Minibinder replacements against a LiaF-like domain

A phenylalanine on a loop, flanked in the model by other loop phenylalanines and glycine-rich strands, marked the binding site on the cell wall-active antibiotics response LiaF-like C-terminal domain-containing protein from Bacillota. The starting design was a 92-residue helical minibinder. All structures and binding outcomes here were computed, and none was measured.

Target: MKERQVDVMKKRTILKAVGVLGAAAAAGAIAYKSYQTEQKMKNYNLKLKFKGEVIKLDAEFESDSIAVNFTGLELDFTQATLKDNRGELKLYAEFAGIDILVPAEWHVVATGTNNKSGVNNAFVGDPIEGQPVLSVVYDLNFAGLNIRKPEAESE

Starting binder: NPFDLSYDELFELAENAKNPKEVIEVFMNFIFKLMRAVARGEETSEELEKALEVVAAIFEAIMEKLEDEEDEIDIATALLQIQAYILEKLEQ

Backbone model:
Amino acid sequence: MKERQVDVMKKRTILKAVGVLGAAAAAGAIAYKSYQTEQKMKNYNLKLKFKGEVIKLDAEFESDSIAVNFTGLELDFTQATLKDNRGELKLYAEFAGIDILVPAEWHVVATGTNNKSGVNNAFVGDPIEGQPVLSVVYDLNFAGLNIRKPEAESE
Amino acid sequence: NPFDLSYDELFELAENAKNPKEVIEVFMNFIFKLMRAVARGEETSEELEKALEVVAAIFEAIMEKLEDEEDEIDIATALLQIQAYILEKLEQ
């Protein structure tokens, strides 16, 4: 029965964490860091914690700000348009992954700060004149940001 | 693309990590993979059990390779919360 194997792995991981932090220190550290994260997330319009979400945007987009913590987020802009061909997206992510699907005819400029994080932006170079541009400003901590184009459909 | 690693690949990278930068990269890629699966509803019991093995391997790696106490605390507390999440999902 796999239940006993899961119990052993739980105990092994907990024992190693106690060895790194100590039981009382671990609880205090989690509480302190959770408070710091909550203070940071207050500055964002949409806040997601401990969940998975796919948001499909199908209207005219102008701007939004999104903060995620222990969260997987996929933003799908393939059915959206940009107001005046310009969009602004402000992101905060900690212990999280954000995957942004953007129409291939747009351009995406991604700038910001990160700590122990990765950014992959499929849109290289400068925007073409007249091209819709999504500006992504990020603040990442132990997180990944992936900006990609729609996959070609196989036949 | 480093964001498309499997749990088996992440496990091997954690075990073979040689320095703090490599440990942190494995952790970040693991977070992304797990959270992407959560976002897409692609969590199976088999995959979540592999994710637990990656959690254990990363704990071993931070104990052996990380020397920055703040990074150790950050990663260890995150791993505890991730483990709790995975175990809760496996009970469902």
């Amino acid at each position: 029965m796999k239940e006993r194997q899961v119990d052993v792995m739980k105990k092994r991981t907990i024992l190693k964490a106690v060895g790194v932090l100590g039981a009382a220190a671990a609880a205090g550290a989690i509480a302190y860091k959770s408070y710091q994260t909550e203070q940071k997330m207050k500055n964002y319009n949409l806040k997601l914690k401990f969940k998975g979400e796919v948001i499909k945007l199908d209207a005219e987009f102008e701007s939004d700000s999104i903060a995620v913590n222990f969260t997987g987020l996929e933003l799908d802009f393939t059915q959206a348009t940009l107001k005046d061909n310009r969009g602004e997206l402000k992101l905060y992510a900690e212990f999280a992954g954000i995957d942004i699907l953007v129409p291939a005819e747009w351009h995406v400029v991604a700038t910001g700060t990160n700590n122990k994080s990765g950014v992959n932006n499929a849109f290289v170079g400068d925007p073409i004149e007249g091209q819709p541009v999504l500006s992504v400003v990020y603040d990442l901590n132990f997180a990944g940001l992936n900006i990609r184009k729609p996959e070609a459909e196989s036949e | 693309n480093p964001f498309d690693l499997s749990y088996d690949e992440l496990f091997e990278l954690a075990e073979n990590a040689k320095n703090p930068k490599e440990v942190i990269e494995v952790f970040m890629n693991f977070i992304f993979k797990l959270m992407r699966a959560v976002a897409r509803g692609e969590e199976t019991s088999e995959e979540l059990e592999k994710a637990l093995e990656v959690v254990a391997a990363i704990f071993e790696a931070i104990m052996e390779k990380l020397e920055d106490e703040e990074d150790e605390i950050d990663i260890a507390t995150a791993l505890l919360q991730i483990q709790a999440y995975i175990l809760e999902k496996l009970e469902q």

Each mutant was made from the parent, the best design up to that point, and compared with it. Replacements were always in the binder and came in groups, so individual effects could only be inferred.

The first mutant combined D71P, L80E and L87E. D71 had formed a salt bridge with target K116, while the helix 4 leucines had touched target A17 and I30 (L80) and K10 (L87). The set was expected to lower affinity. Proline could not keep the bridge, and both glutamates largely lost contact, probably suiting nonpolar packing poorly.

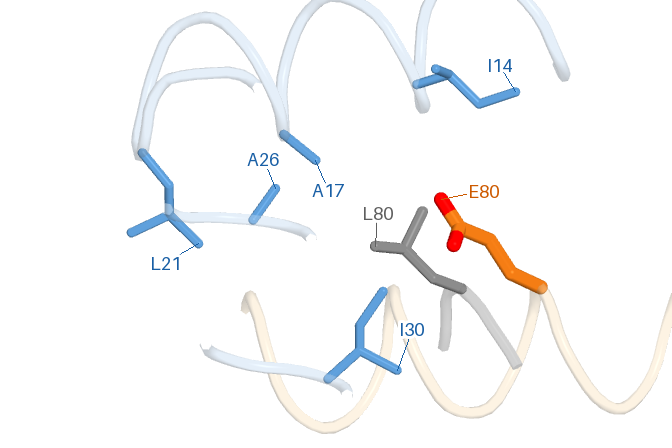
L80E near target A17 and I30, with the old side chain gray, the new one orange and target residues blue. Dashes in these pictures mark polar contacts in a single prediction; the discussion ignores those that don't recur across predictions.

Next came N1K, I31S and A56L. In helix 2, I31 had rested on target F95 and A96; N1 and A56 had only grazed the target. As a result of the replacements, predicted affinity decreased sharply. The binder shifted, S31 found no lasting partner, and R36 lost its salt bridge to target D99. Serine was probably too small and polar for that surface.

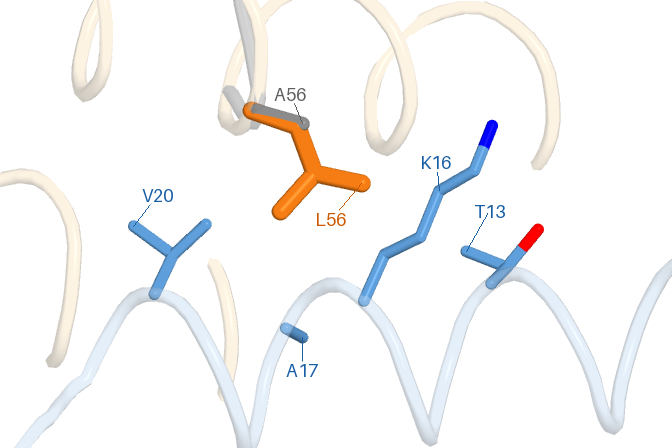
A56L beside target T13 and K16.

I31Y, A39Y and L90V changed the same isoleucine, an alanine lying on target G72, and a leucine without steady contact. This mutant was predicted to bind less tightly than the parent. Both tyrosines hydrogen-bonded to the target backbone, at F95 and G72 respectively, but in a different pose, suggesting that the rings did not fit the original one.

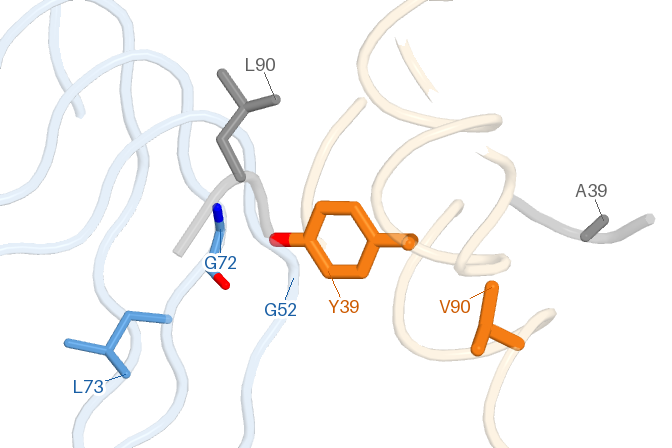
A39Y and L90V, with target G52, G72 and L73.

I31M and A39L revisited those contacts with target F95, A96 and G72, alongside A78K, where helix 4 had met target F70 and F95. Much weaker binding was computed. No reliable arrangement emerged, leaving no contacts to interpret, although a long, charged lysine plausibly crowded the aromatic rings.

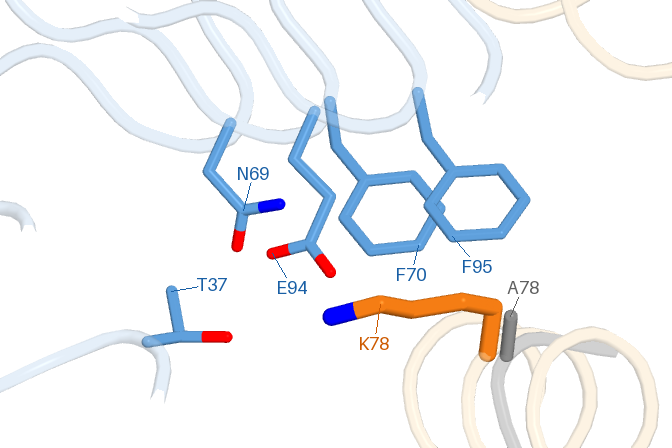
A78K near target F70 and F95.

F3I, F27L and I31A shrank residues that had covered target N120, G144 and N146 (F3), F95 and F142 (F27), and F95 and A96 (I31). With these, the modelled association seemed to deteriorate greatly. The binder moved, and of the new residues only L27 held a contact, with target F95. Too much hydrophobic surface had probably been removed.

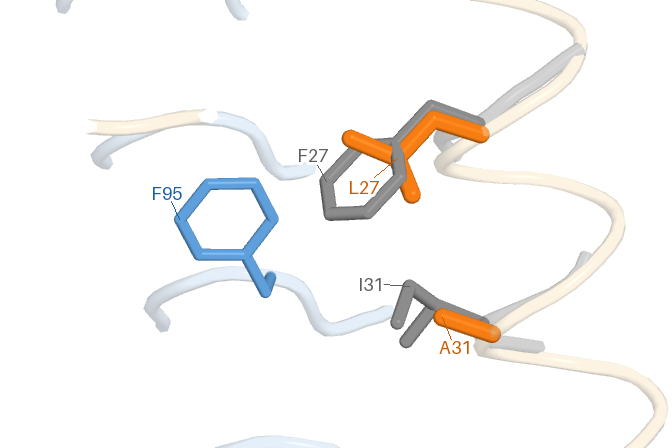
F27L and I31A around target F95.

Binding was evaluated for M35L, E53Y and D71Q, whose original residues had touched target F70 and T71, M9, and K116, respectively. They hurt predicted binding badly. In a different pose, L35 kept only target F70, while Y53 and Q71 had no stable partners. Losing methionine's reach and the charge at 71 may both have mattered.

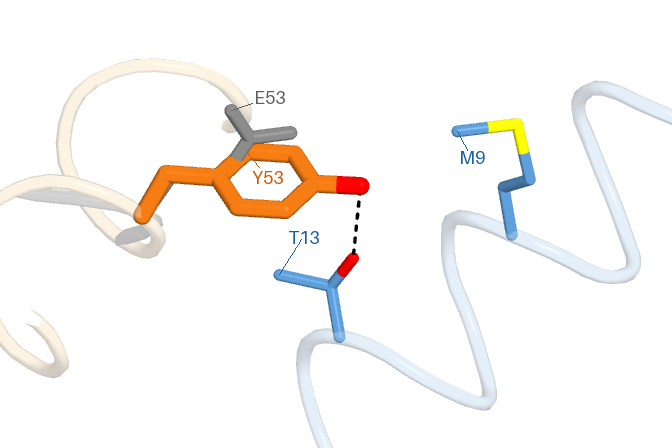
E53Y near target M9 and T13.

F27W, A78P and L87F replaced contacts with target F95 and F142, F70 and F95, and K10, respectively. They were expected to reduce affinity. W27 and P78 still met the same rings, but the binder shifted, and F87 and parts of helix 3 lost contact. A bulkier ring or a proline within helix 4 could have disturbed the fit.

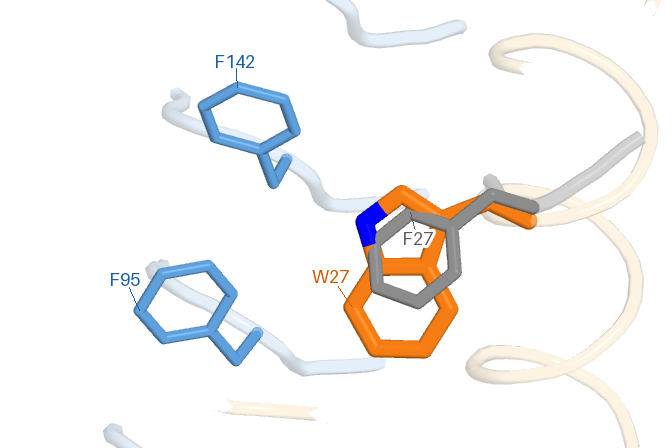
F27W beside target F95 and F142.

I31E and A78E placed acids where the parent had met target F70, F95 and A96, while F59M replaced a ring lying on target T13 and A17. Computed affinity fell steeply as a result. Both glutamates stayed against phenylalanines, probably burying uncompensated charge, and M59 only brushed target A17.

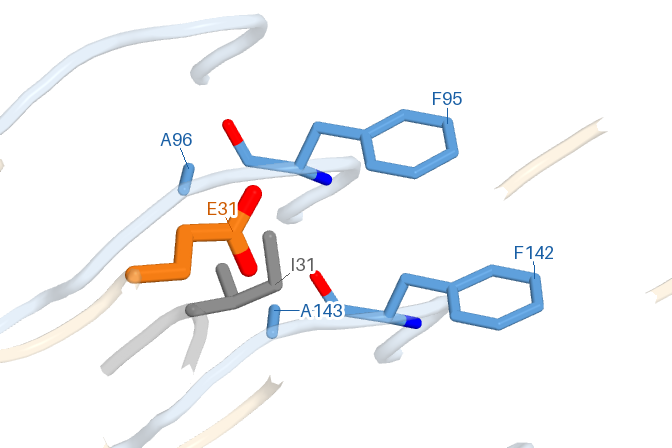
I31E among target F95, A96 and F142.

A39G, M63E and Q83R altered residues touching target G72, V20 and T13, respectively. This mutant was predicted to bind about as tightly as the parent, which was retained. The pose shifted and all those contacts faded, suggesting that they contributed little.

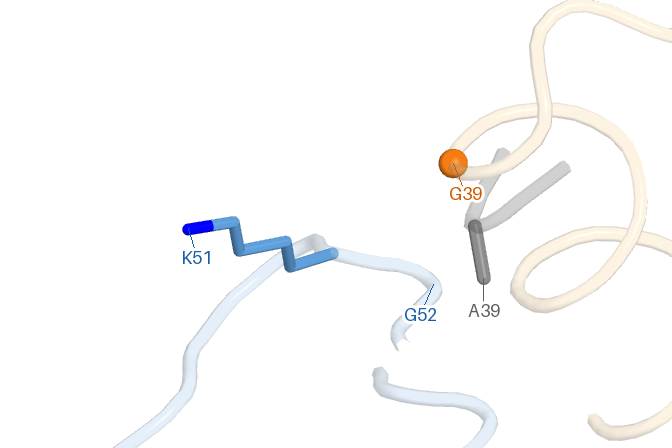
A39G near target K51 and G52.

In the next mutant, I24V, V38K and Y85H, I24 had touched target K116, V38 had skimmed target K51 and G52, and Y85 had lacked a steady partner. Tighter binding was computed, and this became the parent. V24 kept its contact, K38 settled against target K51 and G52, and H85 reached target F50. The added packing may have outweighed losses elsewhere, including the bridge from binder E60 to target K16.

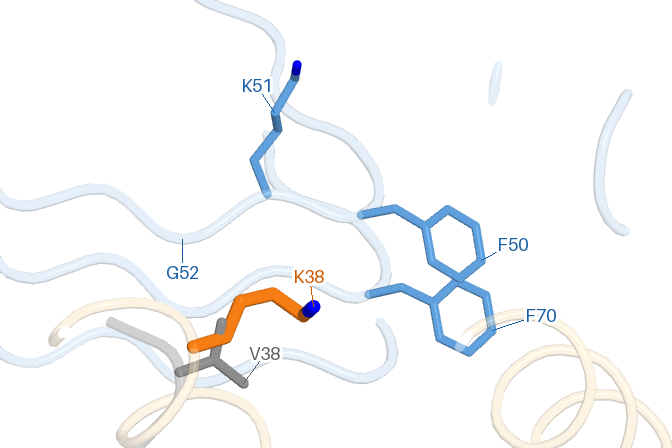
V38K beside target F50, K51 and G52.

M28I, D71E and A78H changed residues that now met target F142 and A143, K116, and F70 and F95, respectively. The predicted association seemed to worsen markedly. E71 kept the salt bridge and I28 moved to target K116 and S117. H78 stayed on the rings, but its bulk may have pushed helix 4 outward, since binder D74 lost target F142 and H85 lost target F50.

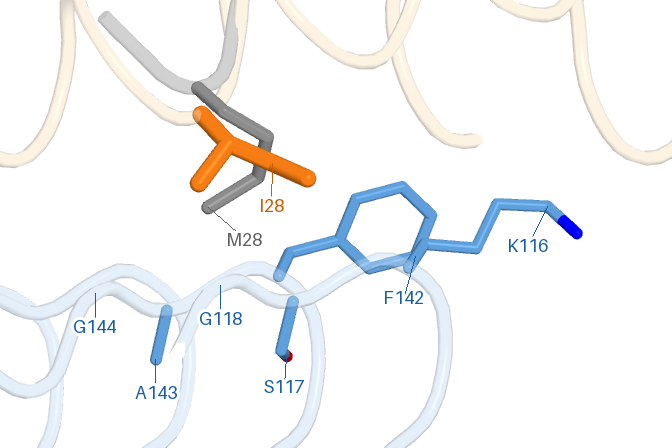
M28I near target K116, S117 and A143.

Binding was then modelled for F32Y, A56E and D74T. F32 had lain on target G97, A56 on target K10 and I14, and D74 on target F142 while pairing with target K33. The replacements helped predicted binding and were carried forward. Y32 added packing on target G144 and N146 and hydrogen bonds to D99 and N146. T74 gave up the salt bridge but touched both F95 and F142, plausibly suiting those rings better than a charge. E56 made no steady contact.

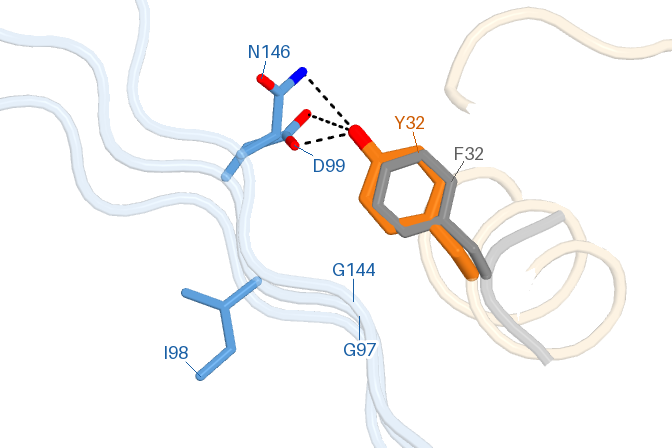
F32Y with target G97, D99 and N146.

I31M, M35K and D71E followed. I31 had touched target F95 and A96, M35 target F70, T71 and A96, and D71 target K116. The combination was expected to lower affinity greatly. As with the earlier mutant containing I31M, the complex could not be modelled confidently. Methionine may have been too long at 31, or lysine too polar at 35.

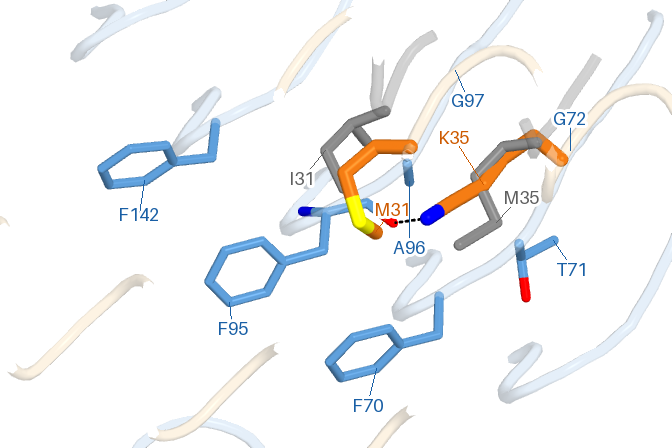
M35K and I31M near target F70, F95 and A96.

M28Q, I75D and A78G replaced contacts with target S117, G118 and A143 (M28), F142 (I75), and F70 and F95 (A78). Predicted affinity decreased as a result. Q28 hydrogen-bonded to the target backbone at S117 and G118, but D75 put charge against F142 and G78 scarcely reached its rings. The polar gains apparently did not repay the lost hydrophobic packing.

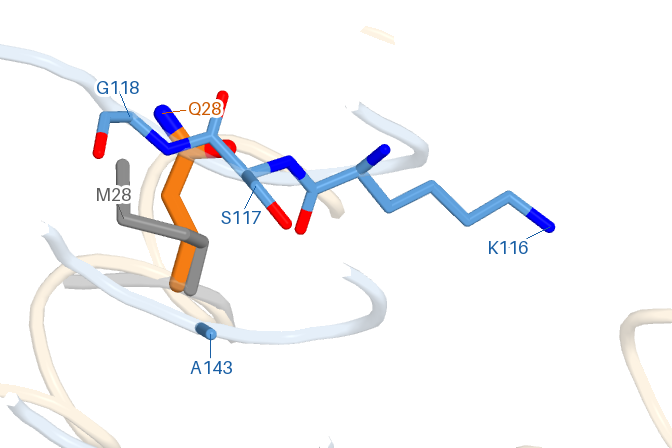
M28Q beside target S117 and G118.

M63S and E67R changed residues without steady contacts in this parent, and D71E lengthened the partner of target K116. The mutant was expected to bind about as tightly as the parent, and was not adopted. S63 and R67 stayed unengaged and E71 kept the bridge, suggesting that D71E was not behind the earlier large losses.

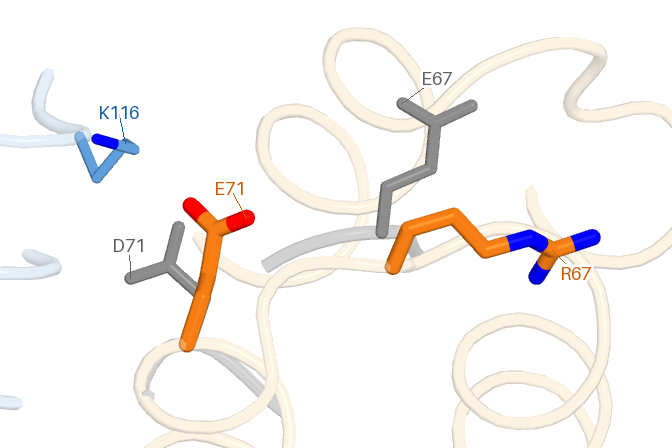
D71E and E67R, with target K116.

M28V, I31V and E56P altered the contacts of M28 with target S117, G118 and A143 and of I31 with target F95 and A96; E56 had been free. Stronger binding was computed, and the replacements were kept. The binder shifted, placing V28 on target A143, V31 on F70, V24 on F142, and F3 on G97 and D99, while P56 remained free. The compact valines may have let helix 2 reseat while staying hydrophobic.

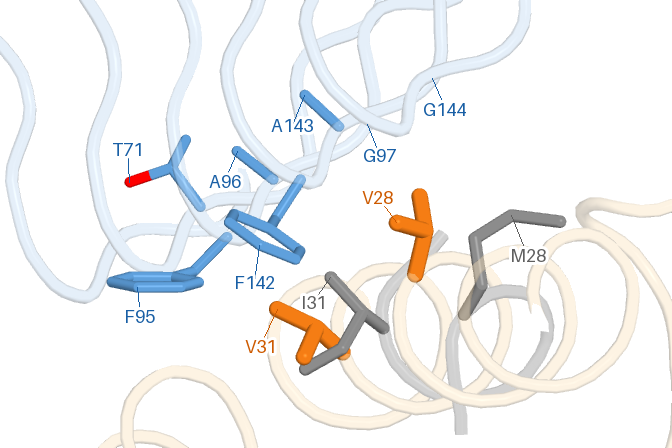
M28V and I31V near target F95, F142 and A143.

This last mutant was the best overall, with a confidently modelled interface and far better predicted binding than the start. It carried I24V, M28V, I31V, F32Y, V38K, A56P, D74T and Y85H.

Final binder: NPFDLSYDELFELAENAKNPKEVVEVFVNFVYKLMRAKARGEETSEELEKALEVVPAIFEAIMEKLEDEEDEITIATALLQIQAHILEKLEQ

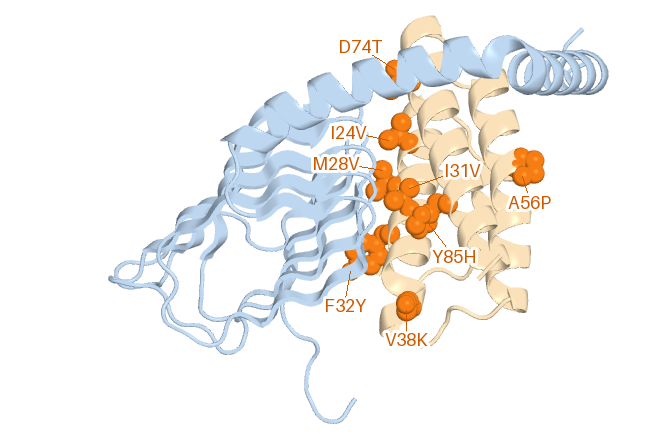
The final complex, with the target pale blue, the binder pale orange and side chains that differ from the start as orange spheres.

Overall, the predictions favored close, uncharged packing by helices 2 and 4 over target F70, F95 and F142. That meant branched hydrophobic residues at binder 24, 31, 75 and 82, phenylalanine at 27, methionine at 35, threonine at 74 and alanine at 78, with valine at 28 on target A143. Aromatic F3 and Y32 covered the target strand around G97, and H85 reached target F50. Charge suited the rim, where an acid at 71 paired with target K116, and the final R36 and E60 paired with target E74 and R12. Positions 56, 63 and 67 appeared more permissive.

The predictions disfavored charge against the phenylalanines and replacements at 31 other than valine. Every mutant that replaced A78, whether with a larger or a smaller residue, also fared worse. New backbone hydrogen bonds did not appear to compensate for a poor hydrophobic fit.